Biochemist: The target is a Cd(II)/Pb(II)-responsive transcriptional regulator from Pseudomonadota.

Target sequence: MRIGELAQTTGVDVETIRYYEKTGLLPSPPRQANGYRDYGAHHGERLTFIRHCRALDMPLAEIGRLLDFTNQPEADCGDINRLVDNQLARVRARLKSLRTLEQQLAALRARCRTGQVAADCGILHALVAAAHGEAGEAP

Starting nanobody: QLQLVESGGGLVQAGGSMRLSCAASGFTGFNSMGWHRQAPGKQRELVAKIVFGETSYDDSVKGRFTISRDNTKNTVYLQMNSLKVEDTAVYYCAAYAFDGDEAEEYWGQGTQVTVSS

Structural biologist: All structures and binding changes here are computed predictions, unconfirmed by measurement.

Biochemist: Numbering sequentially along each chain, the first candidate is T28Q, at a CDR1 threonine with no stable target contact. I need a binder at least as good as the starting design. Does it clear that bar?

Structural biologist: Yes, it is predicted to match it. Glutamine finds no lasting partner either, which probably explains the tie. The starting design remains the running best.

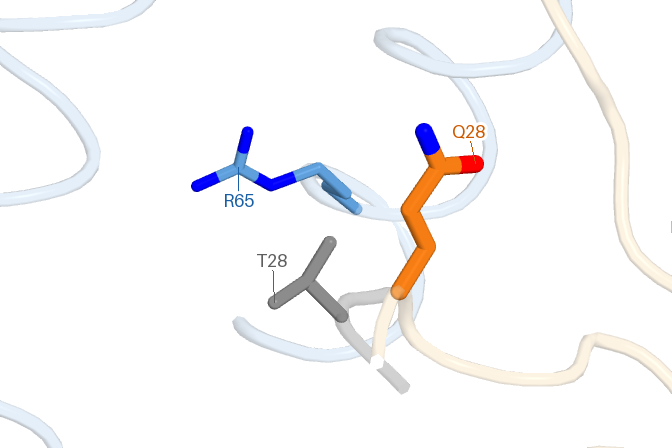
T28Q beside target Arg65, with the old side chain gray, the new one orange and the target blue. Only one of the repeated predictions is pictured each time, with dashes for its possible hydrogen bonds; the description keeps to bonds found in a majority of the models.

Biochemist: In CDR1, Asn31 hydrogen-bonds to the target's Thr23 backbone and rests on its Gly24, which binder Ser32 grazes. Would T28S/N31S/S32P disrupt binding?

Structural biologist: Yes, predicted binding is severely disrupted, and no reliable binding arrangement emerges. Proline may distort the loop, but its effect can't be separated from the other mutations.

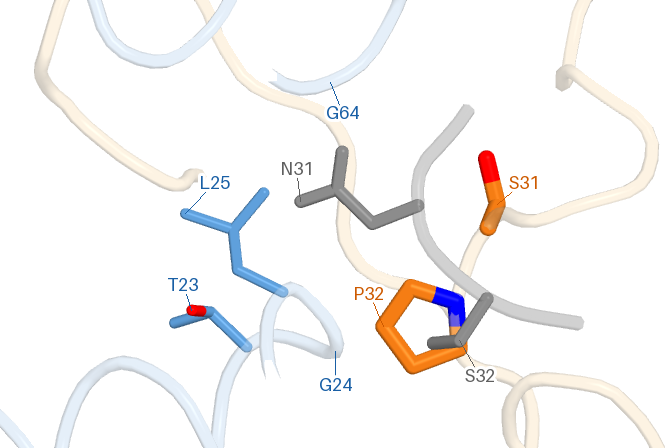
N31S and S32P with target Thr23, Gly24, Leu25 and Gly64.

Biochemist: Binder Val51 lies against target Gly24 and Pro27, Gly53 skims target Asn71, and Tyr96 meets target Thr23. Is V51I/G53I/Y96R better, worse or the same as the running best?

Structural biologist: Far worse, by prediction, with no convincing complex. Crowding in CDR2 or the new charge in CDR3 could be responsible.

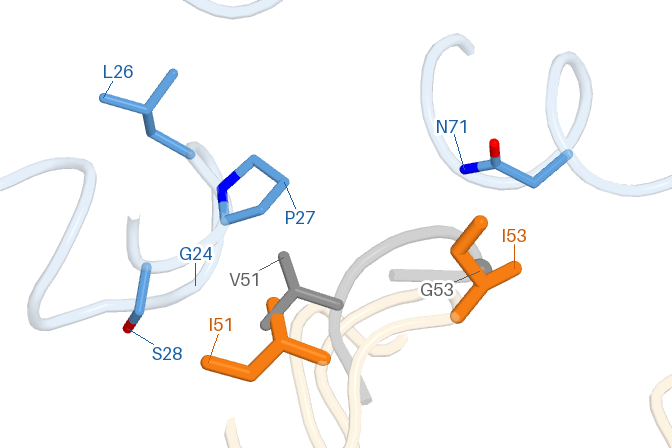
V51I and G53I with target Gly24, Pro27 and Asn71.

Biochemist: Phe98 in CDR3 sits against target Tyr19, Thr23, Leu25, Leu60 and Ala61. True or false: F98R changes binding very little.

Structural biologist: False; predicted binding deteriorates sharply, and the nanobody can't be placed with confidence. This largely nonpolar patch probably can't compensate for burying a charge.

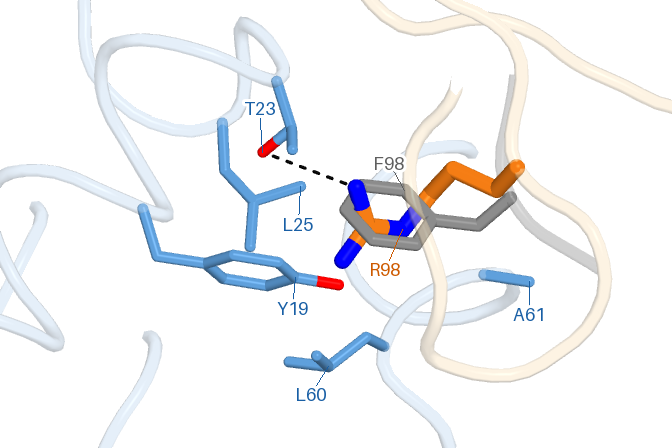
F98R with target Tyr19, Thr23, Leu25, Leu60 and Ala61.

Biochemist: How would F98W, replacing the same phenylalanine on that patch, change the interaction?

Structural biologist: It is predicted to strengthen it, and becomes the running best. Tryptophan keeps the same partners, and its larger ring system probably covers them more fully. CDR1 contacts also shift: Thr28 gains a backbone hydrogen bond with target Arg65, Phe30 settles onto target Gly24 and Leu25, and Asn31 lets go. Binder Phe52 loses target Gly64.

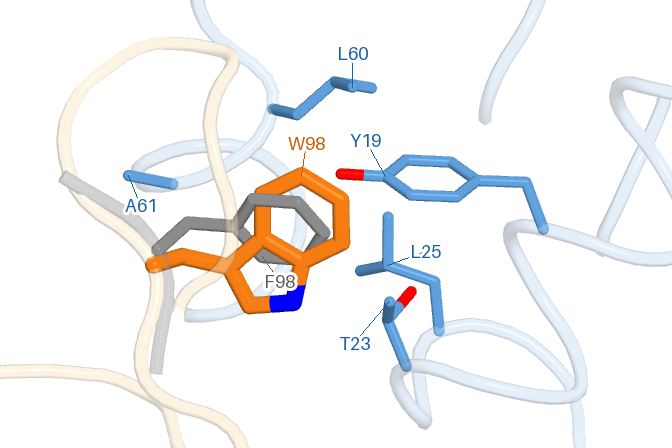
F98W with target Tyr19, Thr23, Leu25, Leu60 and Ala61.

Biochemist: Next is F52W/D101W/E102W. Binder Phe52 now contacts target Leu25, Arg46, Leu67 and Asp68. In CDR3, Asp101 forms a salt bridge with the target's Arg54 and hydrogen-bonds to its Leu60 backbone, while Glu102 brushes its Tyr19. Does this candidate at least equal the running best?

Structural biologist: No, it is predicted to fall far short, with no dependable fit. Added bulk and removal of the salt bridge are both plausible causes.

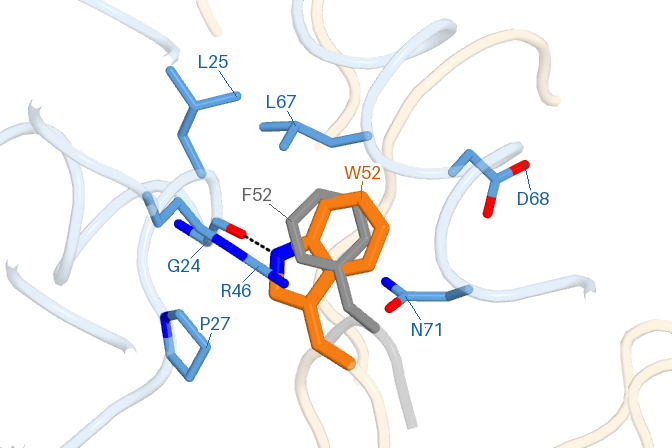
F52W with target Leu25, Arg46, Leu67 and Asp68.

Biochemist: Binder Phe30 touches target Gly24, Leu25, Gly64, Arg65 and Asp68. Binder Asn31 has no steady partner, and Glu54 rests on the target's Pro27 and hydrogen-bonds to its His42. Would F30Y/N31Y/E54D disrupt binding?

Structural biologist: No, it enhances predicted binding and becomes the running best. Tyr30 keeps the ring contacts and adds a hydrogen bond to the target's Gly24 backbone. Tyr31 stays unengaged, Asp54 keeps Pro27 but loses His42, and binder Phe52 gains a backbone hydrogen bond with target Asn71. The Tyr30 hydroxyl may contribute, but no mutation is isolated here.

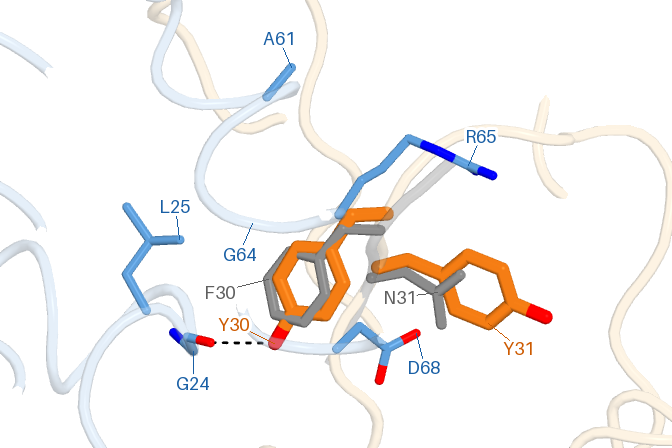
F30Y and N31Y with target Gly24, Leu25, Gly64, Arg65 and Asp68.

Biochemist: Binder Phe52 and Asp101 retain their partners, and Asp99 grazes target Ala61. Is F52S/D99S/D101K better, worse or the same as the running best?

Structural biologist: Much worse in the prediction, which yields no credible complex. Serine removes a ring, and lysine would put a positive charge by target Arg54; either could hurt.

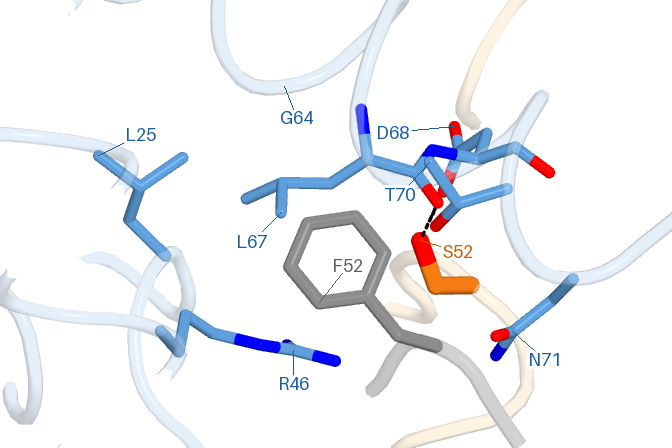
F52S with target Leu25, Arg46, Leu67 and Asn71.

Biochemist: Binder Tyr31 is unengaged, Phe52 lies on the target patch around Leu25 and Leu67, and Ser56 barely reaches target Ser28. True or false: Y31N/F52N/S56D changes binding very little.

Structural biologist: False; modelled binding deteriorates greatly. Asn31 meets target Gly64 and Asp56 meets target Ser28, but Asn52 keeps only the backbone bond with target Asn71, and binder Tyr30 loses target Arg65. The missing ring packing may outweigh the additions.

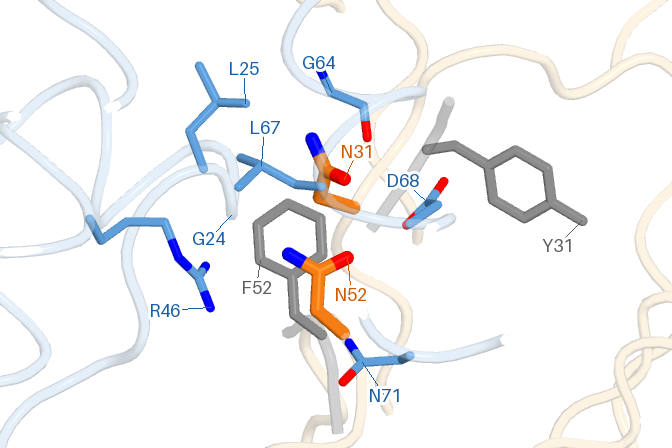
F52N and Y31N with target Leu25, Gly64, Leu67 and Asn71.

Biochemist: Binder Ser32 now hydrogen-bonds to the target's Thr23 backbone, and Lys49 to its Glu21 backbone and Ser28, which binder Ser56 skims. How would S32L/K49T/S56T change the interaction?

Structural biologist: It is expected to weaken it greatly, leaving no trustworthy arrangement. Leucine's side chain can't hydrogen-bond and threonine lacks lysine's reach, so lost polar contacts are a possible cause.

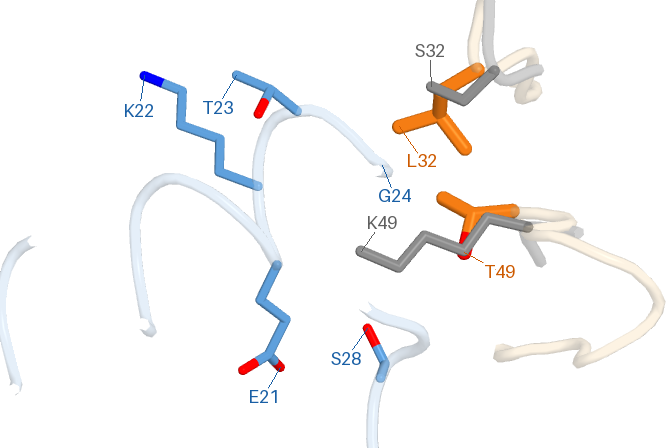
S32L and K49T with target Glu21, Thr23 and Ser28.

Biochemist: T28E/F52N/W98M changes the threonine bonded to target Arg65 and both rings that share target Leu25 with binder Tyr30. Does it clear the bar set by the running best?

Structural biologist: No, predicted binding falls far short. Glu28 hardly reaches Arg65. Asn52 hydrogen-bonds to target Arg46 and Asp68 and retains Leu67 and Asn71, while Met98 keeps only target Leu60 and Ala61. Neither touches Leu25, suggesting that new polar bonds don't make up for lost aromatic packing.

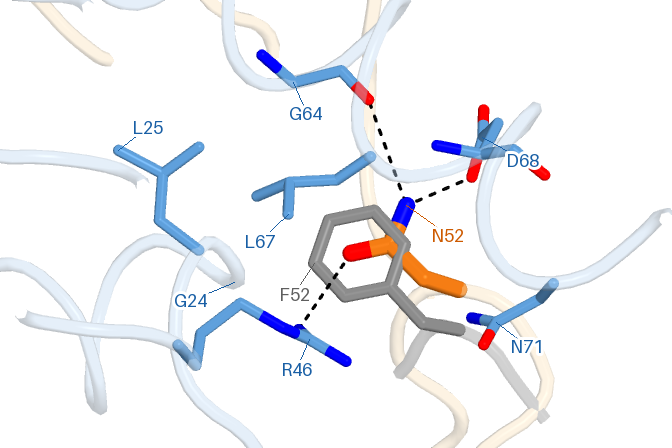
F52N with target Leu25, Arg46, Leu67, Asp68 and Asn71.

Biochemist: Binder Asp54 touches only target Pro27. Would D54Y disrupt binding?

Structural biologist: No, predicted binding looks undisturbed. Tyrosine rests on target Pro27 and His42 without clear benefit, so contact with His42 seems to matter little. The running best keeps Asp54.

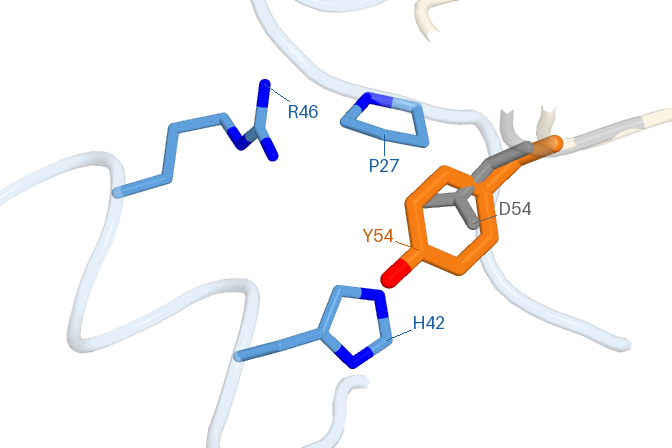
D54Y with target Pro27, His42 and Arg46.

Biochemist: D54F/Y96L/D101A changes that aspartate, Tyr96 on target Lys22 and Thr23, and Asp101 on target Arg54 and Leu60. Is it better, worse or the same?

Structural biologist: Far worse, as computed, with no reliable placement. Since position 54 tolerates tyrosine, I suspect the CDR3 mutations, which remove a ring and the salt bridge.

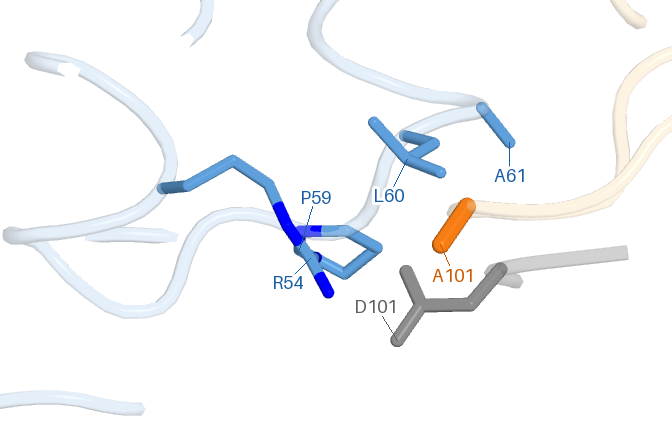
D101A, overlaid on the earlier design's pose, with target Arg54, Pro59, Leu60 and Ala61.

Biochemist: True or false: Y96E alone, replacing the ring on target Lys22 and Thr23, changes binding very little.

Structural biologist: False; predicted binding deteriorates. Glu96 keeps Thr23 but loses Lys22 despite their opposite charges, and binder Lys49 trades its bond to target Ser28 for one to the Lys22 backbone. This spot probably favors a broad ring over a charge.

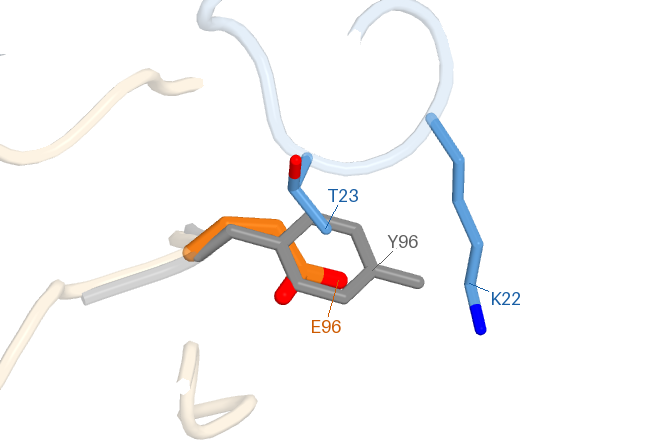
Y96E with target Lys22 and Thr23.

Biochemist: Binder Tyr30 hydrogen-bonds to the target's Gly24 backbone and lies between that loop and the helix carrying Arg65. How would Y30W change the interaction?

Structural biologist: It would weaken it greatly, by prediction. Tryptophan touches the same residues but lacks the hydrogen bond. Phenylalanine lacks it too and is accommodated in earlier designs, so the larger ring may also fit poorly.

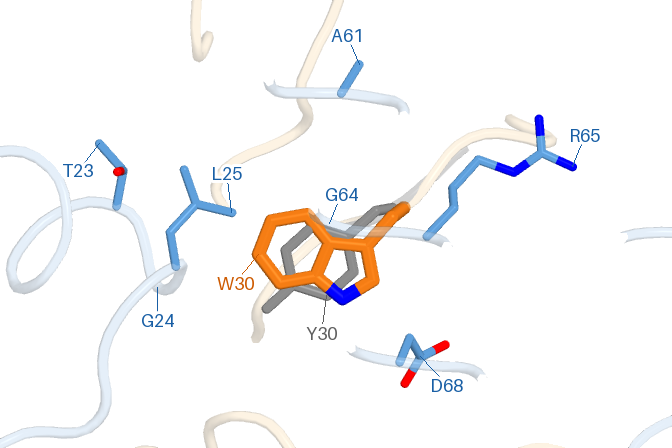
Y30W with target Gly24, Leu25, Gly64, Arg65 and Asp68.

Biochemist: Binder Tyr30 and Ser32 bond to the target backbone at Gly24 and Thr23, and Glu102 brushes target Tyr19. Is Y30F/S32G/E102D at least as good as the running best?

Structural biologist: No, it is predicted to fall far short, without a well-defined complex. Removing both hydroxyls may release the target loop, and glycine may loosen CDR1.

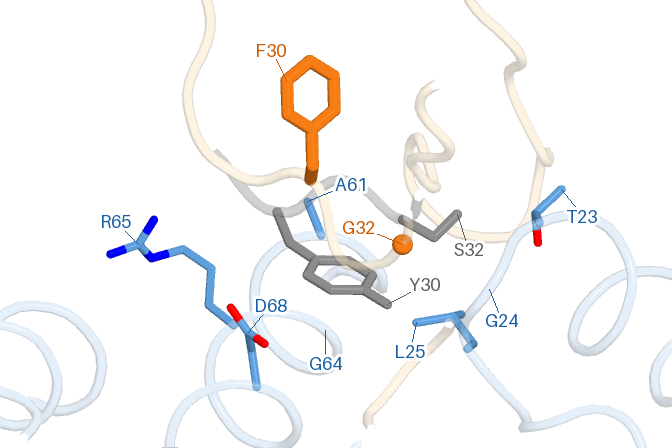
Y30F and S32G, overlaid on the earlier design's pose, with target Thr23, Gly24 and Leu25.

Biochemist: Would Y96R alone, replacing the tyrosine against target Lys22 and Thr23, disrupt binding?

Structural biologist: Yes, modelled binding is badly disrupted. Arg96 keeps Thr23 and bonds to the Lys22 backbone, but binder Tyr30 loses its packing against target Gly24 and Leu25, and Ser32 loses its bond to target Thr23. Arginine seems to unsettle the neighboring CDR1 contacts.

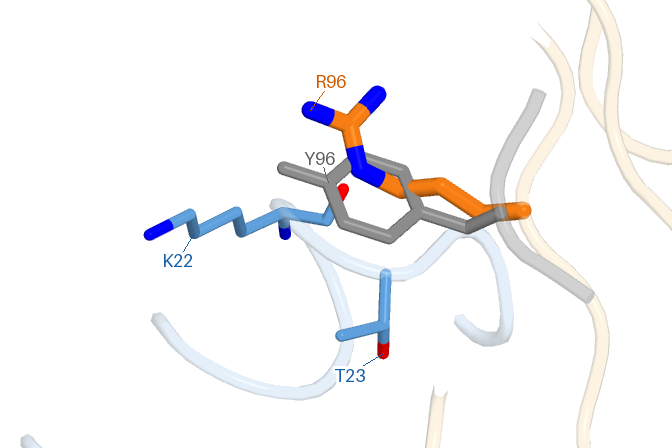
Y96R with target Lys22 and Thr23.

Biochemist: Which design is best overall?

Structural biologist: The one carrying F30Y/N31Y/E54D/F98W. It is predicted to bind far better than the start, with moderate confidence in its interface.

Final sequence: QLQLVESGGGLVQAGGSMRLSCAASGFTGYYSMGWHRQAPGKQRELVAKIVFGDTSYDDSVKGRFTISRDNTKNTVYLQMNSLKVEDTAVYYCAAYAWDGDEAEEYWGQGTQVTVSS

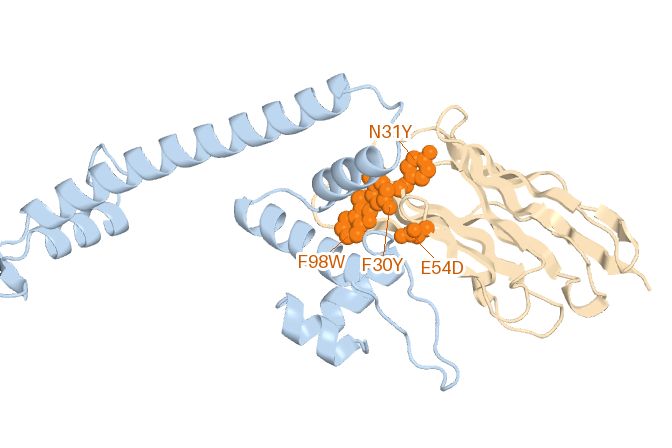
The final complex, with the target pale blue, the binder pale orange and the F30Y/N31Y/E54D/F98W side chains as orange spheres.

Biochemist: What does this target want from a binder?

Structural biologist: The predictions favor aromatic rings around target Leu25: tryptophan at binder position 98, reaching target Tyr19 and Leu60; phenylalanine at 52, against target Leu67; and tyrosine at 30, bonding to the target's Gly24 backbone. Tyrosine at 96 covers target Lys22 and Thr23.

They also favor keeping binder Asp101 opposite target Arg54, and binder Ser32 and Lys49 as hydrogen-bond donors, though these, like Phe52, change only in combined mutations. Binder positions 28 and 54 look more tolerant. The things to avoid, by these predictions, are charges at 96, arginine at 98, tryptophan at 30 and probably small polar residues at 52.